Nanobody design against a Halomonadaceae coiled coil domain-containing protein

The helical face of this coiled coil domain-containing protein from Halomonadaceae poses a mixed chemical problem. Charged side chains lie beside aromatic rings and small alanines, so a binder has to cover nonpolar surface while leaving the polar groups with partners or access to water. Every verdict on binding here is computed from predicted structures, and nothing is measured.

Target sequence: MNKRDDFIERMKANLEAWNAEIDILAAKAREAGDEARVKYHDDIERLKQRRDETRELLEELQQTSEAAWGTLRQGLEESWERLRKAFADASSHFK

Starting nanobody (VHH): QVQLQESGGGLEQAGDSLRLSCAASGLTSSINVTGWFRQAPGKEREFVAYIHGVGGPTYYTNSVKGRFTISRDNAKNTVYLQMNSLKPEDTAVYYCARSDDFIFEVDEDSFDYWGQGTQVTVSS

Predicted complex (target, then binder):
């Protein structure tokens, strides 16, 4: 398995972990009551948007040529950091 | 303070099985990635496997796929490494490592907490 395939396999596993964490956070927001649910709705939707952006970049990276690999990998890393920060912000409400 | 304690290392013969444990204390974050690295004599420490805290997605280095299984018991705050079909090449000090955040690269710098290590020796 070459290094590119190995990296893609690992990132797919990481994305599965993100999906699971976001689902848990969304469930906590639904259980917190009407006022809290409204307050955190935008945070959860923003998380899902960031996750989708990251997934799309990973799919593009999987299909890209060697010439574009480095640029797309850097973009994926930047998207990953934005997702991580958005999750940390959203999760701070639930401790 | 997060503390990690490995146990379960020992001397085995090739083909045998061994289970390592990594017990965690002082945990403050629901996000975590816990994994195992190993260091053979004269070699750099290398990644073996990790597991995410939620849902349990796992990832393994190619040389252990199909032989090693990483798992988690959340009630005990413990991560296990089940090592089947042991080979002399698996001889190493095995270190448990943990990050309280999602990781992008799988290198030593990505993990914040480390155990002291447990020796695994596999003889022919």
């Amino acid at each position: 398995m070459n290094k590119r395939d190995d990296f893609i396999e690992r990132m797919k596993a990481n994305l599965e972990a993100w999906n699971a964490e976001i689902d848990i956070l969304a469930a906590k927001a639904r259980e917190a009551g009407d006022e809290a649910r409204v307050k955190y709705h935008d945070d959860i939707e923003r998380l899902k948007q960031r996750r989708d952006e990251t997934r799309e970049l990973l799919e593009e990276l999987q299909q890209t040529s060697e010439a574009a690999w480095g640029t797309l990998r850097q973009g994926l890393e930047e998207s990953w950091e934005r997702l991580r920060k958005a999750f940390a912000d959203a999760s701070s409400h639930f401790k | 303070q997060v503390q990690l304690q490995e146990s379960g290392g020992g001397l085995e013969q090739a083909g045998d099985s061994l289970r390592l444990s990594c017990a965690a204390s002082g945990l403050t974050s629901s996000i975590n990635v816990t994994g195992w690295f190993r260091q053979a004599p004269g070699k750099e420490r290398e990644f073996v496997a990790y597991i995410h805290g939620v849902g349990g997605p796992t990832y393994y280095t190619n040389s252990v796929k199909g032989r090693f299984t990483i798992s988690r018991d959340n009630a005990k705050n413990t991560v296990y490494l089940q090592m089947n079909s042991l080979k002399p090449e698996d001889t190493a000090v095995y270190y448990c490592a943990r990050s309280d955040d999602f990781i992008f690269e799988v290198d030593e710098d990505s993990f914040d907490y480390w155990g002291q290590g447990t020796q695994v020796t596999v003889s022919s």

Numbering runs sequentially along each chain, not by an antibody scheme. Target residues are labelled as such, and all others belong to the binder, which engages mainly through its CDR2 and CDR3 loops. Each candidate is made from the working design, the best so far, and compared with it.

Candidate 1. F104M replaces a CDR3 ring that lies against target F7, M11, L76, E77 and W80, at a position whose backbone hydrogen bonds to target R10. Honestly, the mutant looks like a wash in the prediction, and F104 stays. Methionine keeps all of these contacts except target L76, which suggests that a flexible nonpolar chain can stand in for the ring.

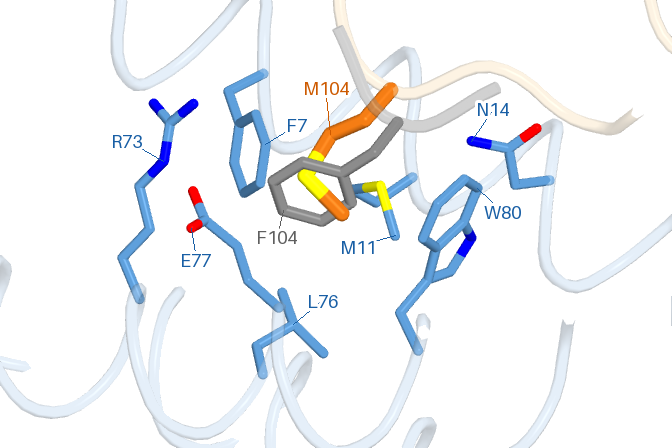
F104M, with the old side chain in gray, the new one in orange, and target residues including F7, M11, E77 and W80 in blue. In every panel, a dashed line is a polar contact in that particular model; the text counts only contacts that most of the models share.

Candidate 2. E105Y puts an aromatic ring in place of the CDR3 glutamate that forms a salt bridge with target R73. When it is applied, predicted binding persists about unchanged, so E105 stays. Tyrosine rests on target K3 and F7, while other contacts shift and framework K65 loses its salt bridge to target E9. New packing may roughly offset the lost charge pairs.

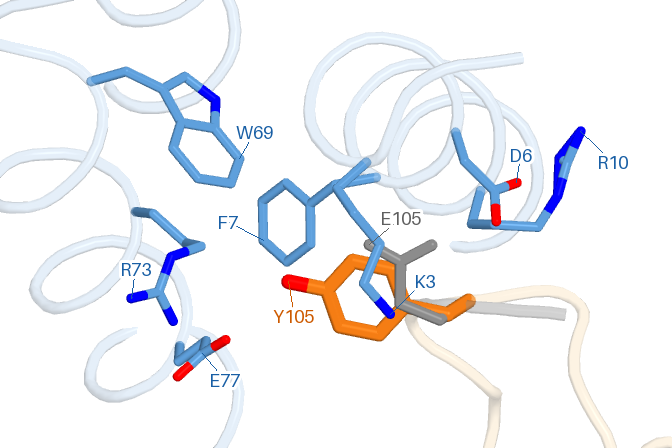
E105Y near target K3, F7 and R73, with the old binder laid onto the new pose.

Candidate 3. T58K changes a CDR2 residue that grazes target A13, and D101S removes a CDR3 carboxylate paired with target R84. Predicted affinity for the variant goes down, and neither change is kept. K58 finds no lasting partner, S101 touches target R84 without a salt bridge, and P57 leaves target E16. The lost charge pair is a plausible cause, but the lysine could also contribute.

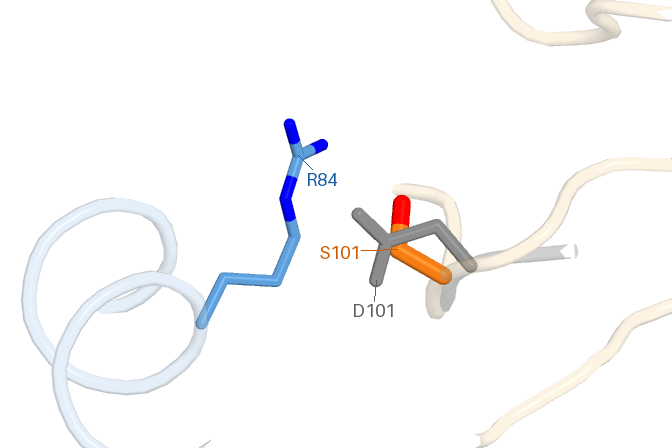
D101S beside target R84.

Candidate 4. F102L shrinks a CDR3 side chain that sits against target A17, W18 and E21. In the model, this mutant looks like a step backward and is set aside. Leucine still reaches target A17 and W18 but not E21, and the backbone bond from F104 to target R10 disappears. A broad, flat ring may seat the loop better than a branched chain does.

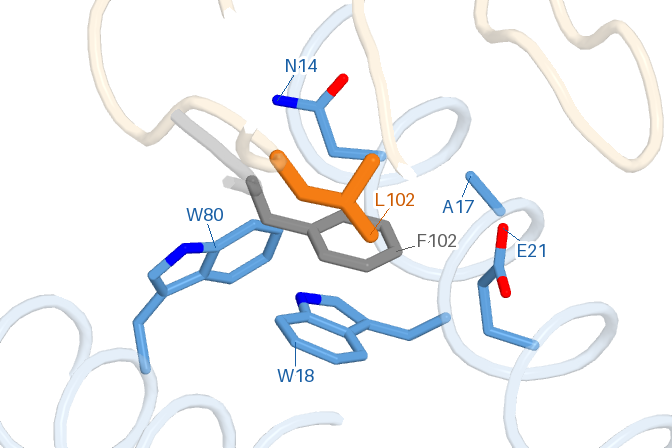
F102L among target A17, W18 and E21.

Candidate 5. F102Y adds a hydroxyl to the same ring over target A17, W18 and E21. With this change, binding is predicted to strengthen, and Y102 enters the working design. Tyrosine contacts target N14, A17, W18 and W80. Elsewhere, Y59 gains a hydrogen bond to target R10 and Y50 loses one to target N14. The new hydroxyl has no clear partner in this model, so the benefit may come from a resettled ring and interface.

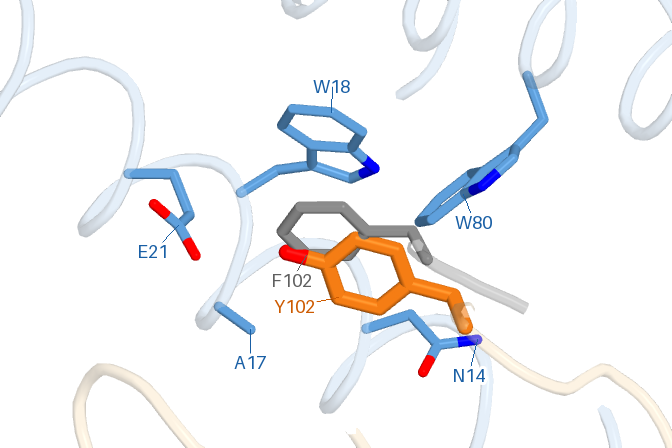
F102Y with target N14, A17, W18, E21 and W80.

Candidate 6. D101Y replaces the CDR3 aspartate, which now only brushes target R84. Predicted affinity goes down sharply, and the candidate is dropped. Tyrosine leans on target R84 and its CDR3 neighbours gain contacts, but H52, V54 and Y59 lose their packing on target A13, A20 and E9, respectively. The bulky ring may shift the binder at the expense of CDR2.

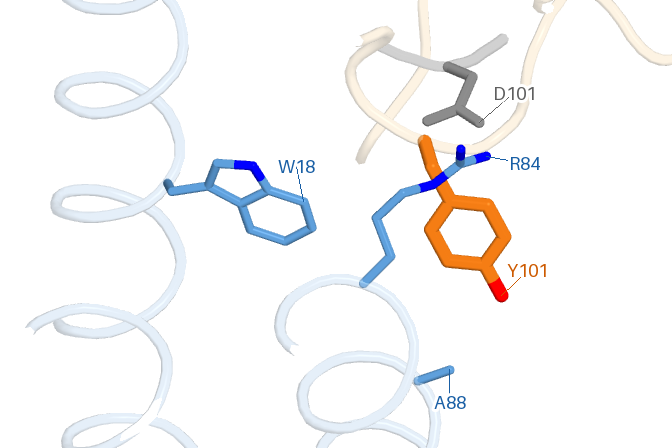
D101Y near target W18, R84 and A88.

Candidate 7. Y59R exchanges a CDR2 tyrosine that lies along target E9 and R10 and hydrogen bonds to the latter. Honestly, the modelled mutant looks like a large step backward, so Y59 stays. The binder can no longer be placed reliably. Losing the ring while bringing a positive charge next to target R10 is a likely reason.

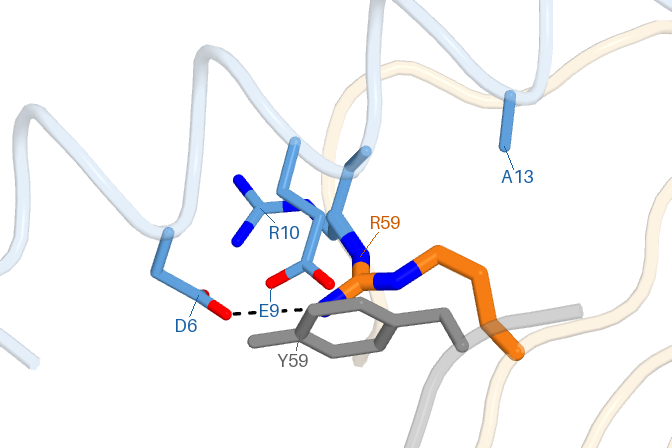
Y59R with target D6, E9, R10 and A13.

Candidate 8. F104H puts a smaller, polar ring where phenylalanine meets target F7, M11, E77 and W80. When it is applied, the modelled association should strengthen, and H104 is carried forward. Histidine gives up target F7 but keeps the other packing and the backbone bond to target R10. It also hydrogen bonds to target E77, while Y102 gains a hydrogen bond to target E21 and loses contact with target N14 and W80. A ring that both packs and donates a hydrogen bond probably suits this partly acidic patch.

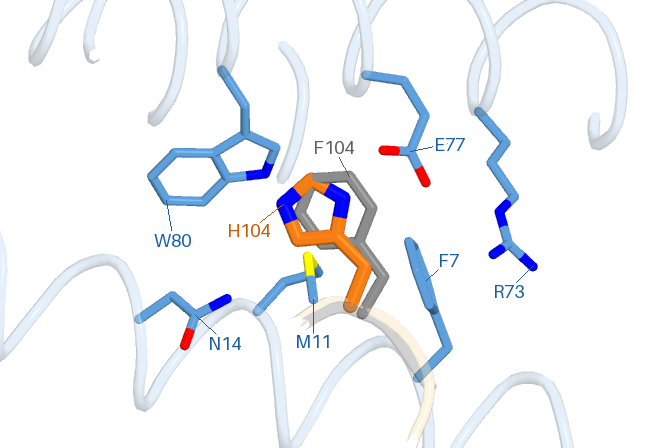
F104H among target F7, M11, E77 and W80.

Candidate 9. D101Y and I103P come together in CDR3, where D101 again forms a salt bridge with target R84 and the I103 backbone hydrogen bonds to target N14. Predicted affinity goes up, and both changes join the working design. Y101 has no persistent target contact, P103 keeps the backbone bond, and Y102 regains target N14. Proline restricts the backbone and may hold the loop in a shape that accommodates Y101. That is an inference, since I103P is not tried alone and H104 has also arrived since candidate 6.

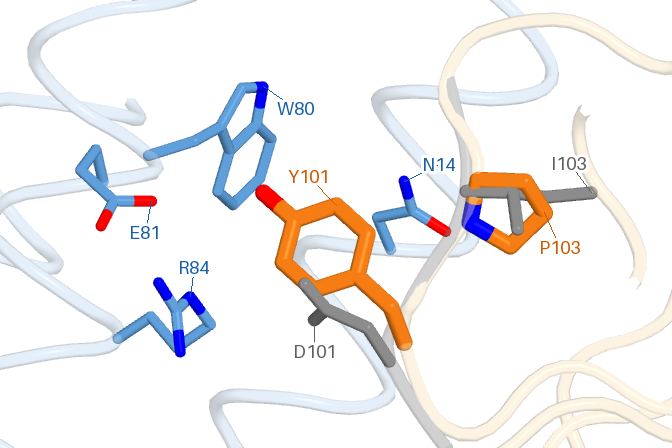
I103P and D101Y with target N14, W80, E81 and R84.

Candidate 10. V54N alters a CDR2 valine touching target A20 and E21. Y102V removes the CDR3 ring that covers target N14, A17 and W18 and hydrogen bonds to target E21. As computed, the double mutant looks like a major setback and is discarded. No dependable binding geometry emerges. Valine is probably too short to replace the ring, although a polar asparagine over target A20 may also cost something.

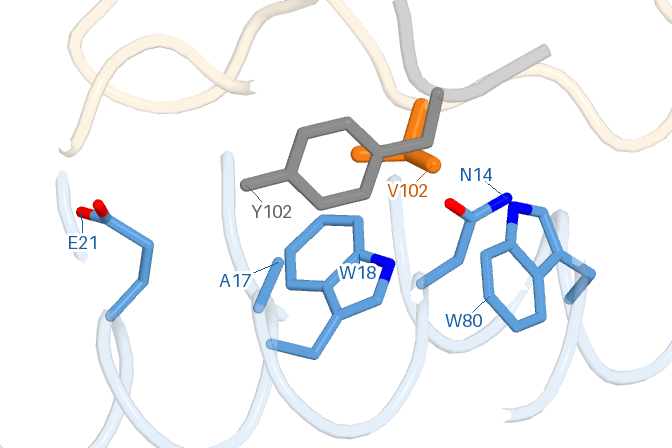
Y102V near target N14, A17, W18 and E21.

Candidate 11. H52N changes a CDR2 histidine that sits on target A13, N14 and A17 and hydrogen bonds to that asparagine. Y102R replaces the tyrosine covering the adjoining patch around target W18. With both applied, binding is expected to weaken greatly, and neither is kept. The model gives no trustworthy placement. Removing both rings around target N14 and A17 may undo the fit, though their separate effects are unknown.

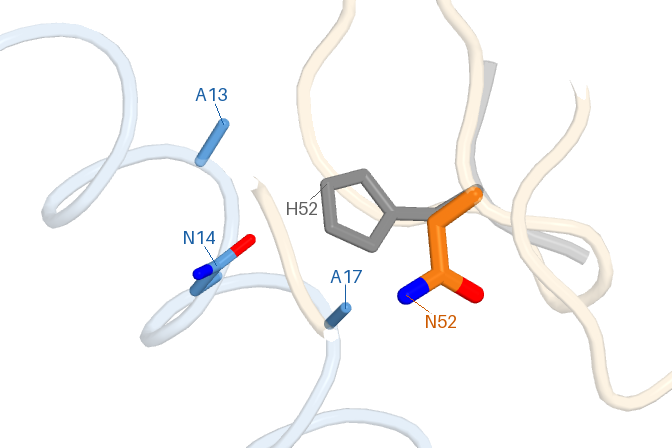
H52N beside target A13, N14 and A17, with the variant laid onto the earlier design's pose.

Candidate 12. Y50W enlarges a CDR2 ring resting on target R10, and G55R adds a long side chain where the same loop skims target A20. Predicted affinity stays about the same, and the working design stands. W50 still meets target R10, R55 reaches target A20 and I24, and V54 picks up target A17. The extra contact brings no clear gain, perhaps because ordering an arginine has a cost or because the changes offset each other.

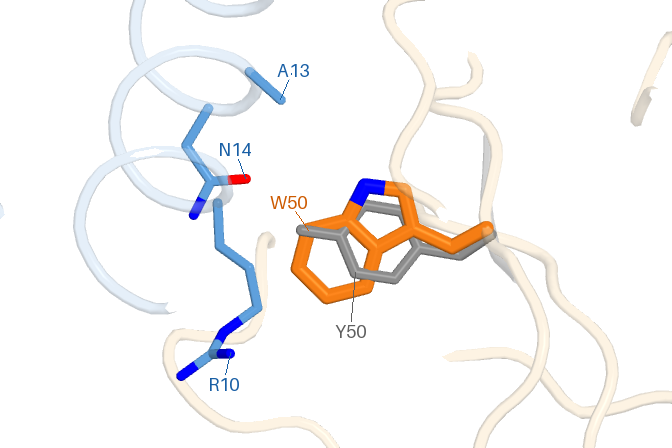
Y50W with target R10, A13 and N14.

Candidate 13. T58L changes the CDR2 threonine at the fringe of target A13, and P103A replaces the CDR3 proline whose backbone bonds to target N14. Honestly, the mutant looks far poorer in the prediction and is not kept. Its position on the target is uncertain. Alanine may loosen the loop, but an effect of the leucine cannot be excluded.

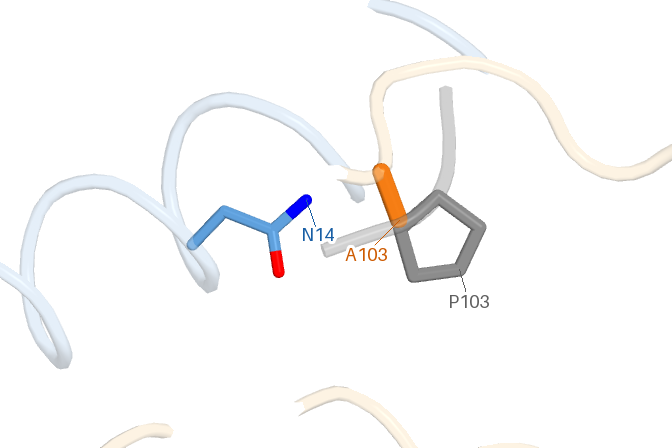
P103A beside target N14.

Candidate 14. P103L changes only that proline, with its backbone bond to target N14. When it is applied, predicted binding weakens severely, so P103 stays. No reliable complex is modelled. The original isoleucine made the same bond, so proline is not required to form it. Both residues restrict the backbone more than leucine does, which may matter especially with Y101 nearby.

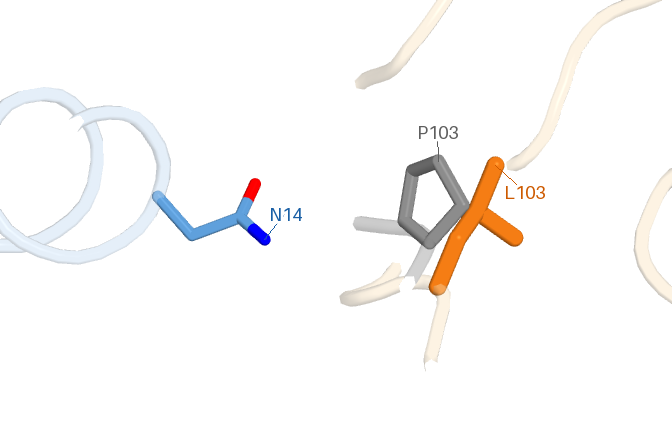
P103L beside target N14.

Candidate 15. Y50F removes the hydroxyl from the CDR2 ring that lies against target R10. Predicted affinity goes down, and Y50 stays. Phenylalanine keeps that contact, H104 gains a hydrogen bond to target W80, and I31 in CDR1 loses target E21. These contacts do not readily explain the decline, since Y50 makes no hydrogen bond to the target in the working design.

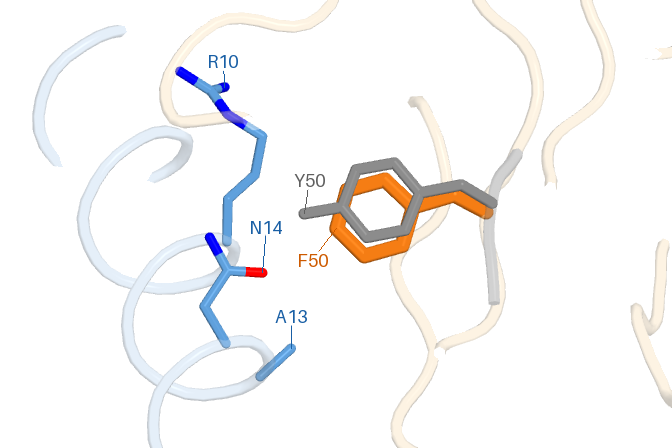
Y50F with target R10, A13 and N14.

Candidate 16. Y102S keeps a hydroxyl but removes the CDR3 ring that spans target N14, A17 and W18 and bonds to target E21. The modelled mutant looks like a long step backward, and Y102 stays. The prediction settles on no credible arrangement. Serine probably can neither cover this surface nor carry its hydroxyl as far as the glutamate.

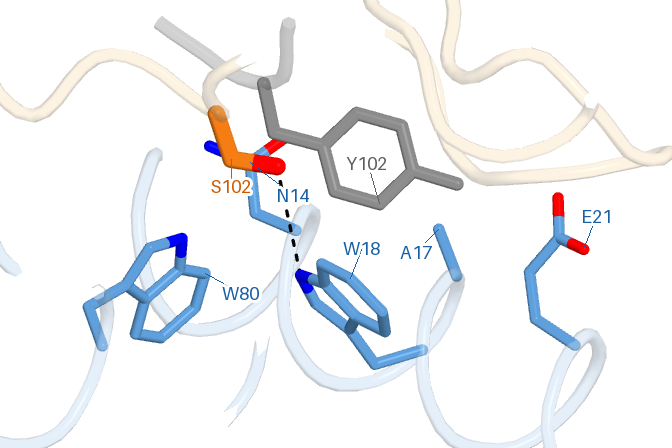
Y102S among target N14, A17, W18 and E21.

Candidate 17. Y50K and Y59L replace both CDR2 tyrosines that contact target R10, of which Y59 also hydrogen bonds to it and touches target E9. Predicted affinity falls steeply, and both changes are rejected. The binder has no well-defined placement. Aromatic rings can lie flat along an arginine, so losing them and adding a like charge plausibly disrupts this patch, though neither change is isolated.

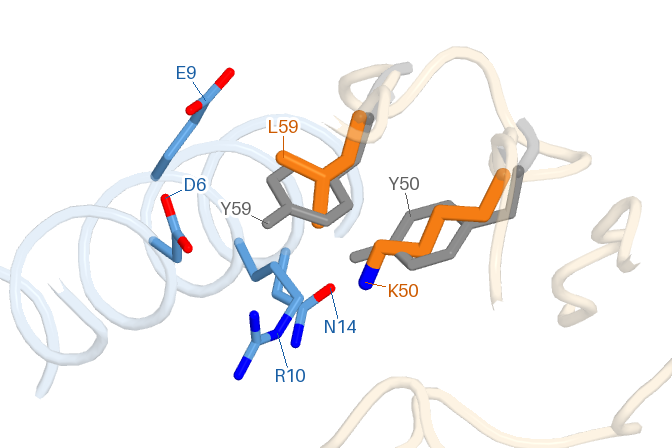
Y59L and Y50K near target D6, E9, R10 and N14, with the variant laid onto the earlier design's pose.

The best design overall is candidate 9, which carries D101Y, F102Y, I103P and F104H. Its predicted binding is far better than that of the starting nanobody, and its interface is modelled with confidence.

Final sequence: QVQLQESGGGLEQAGDSLRLSCAASGLTSSINVTGWFRQAPGKEREFVAYIHGVGGPTYYTNSVKGRFTISRDNAKNTVYLQMNSLKPEDTAVYYCARSDYYPHEVDEDSFDYWGQGTQVTVSS

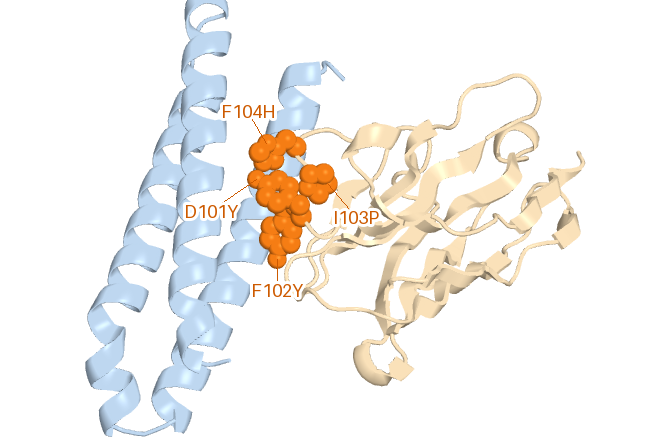
The whole final complex, with the target in pale blue, the binder in pale orange, and side chains that differ from the start as orange spheres.

Against this target, the predictions favor a CDR3 built around positions 102 to 104. Position 102 does best with an aromatic ring over target A17 and W18, preferably tyrosine, which can also bond to target E21. Position 103 presents its backbone to target N14 and appears to suit a restrictive residue such as proline. Position 104 accepts phenylalanine or methionine but does better with histidine, which lies against target M11 and W80 while bonding to target E77.

In CDR2, the favored design keeps tyrosines at 50 and 59 around target R10, histidine at 52 against target N14, and compact nonpolar V54 and P57 along the helix. Salt bridges from K65 and E105 complete the interface, although tyrosine at 105 does about as well. The predictions argue against nonaromatic residues at 102, leucine at 103, phenylalanine at 50, and positive charges in place of the tyrosines beside target R10. They also caution against transferring Y101 by itself, since it fares badly as a single change and is carried forward only alongside P103 and H104.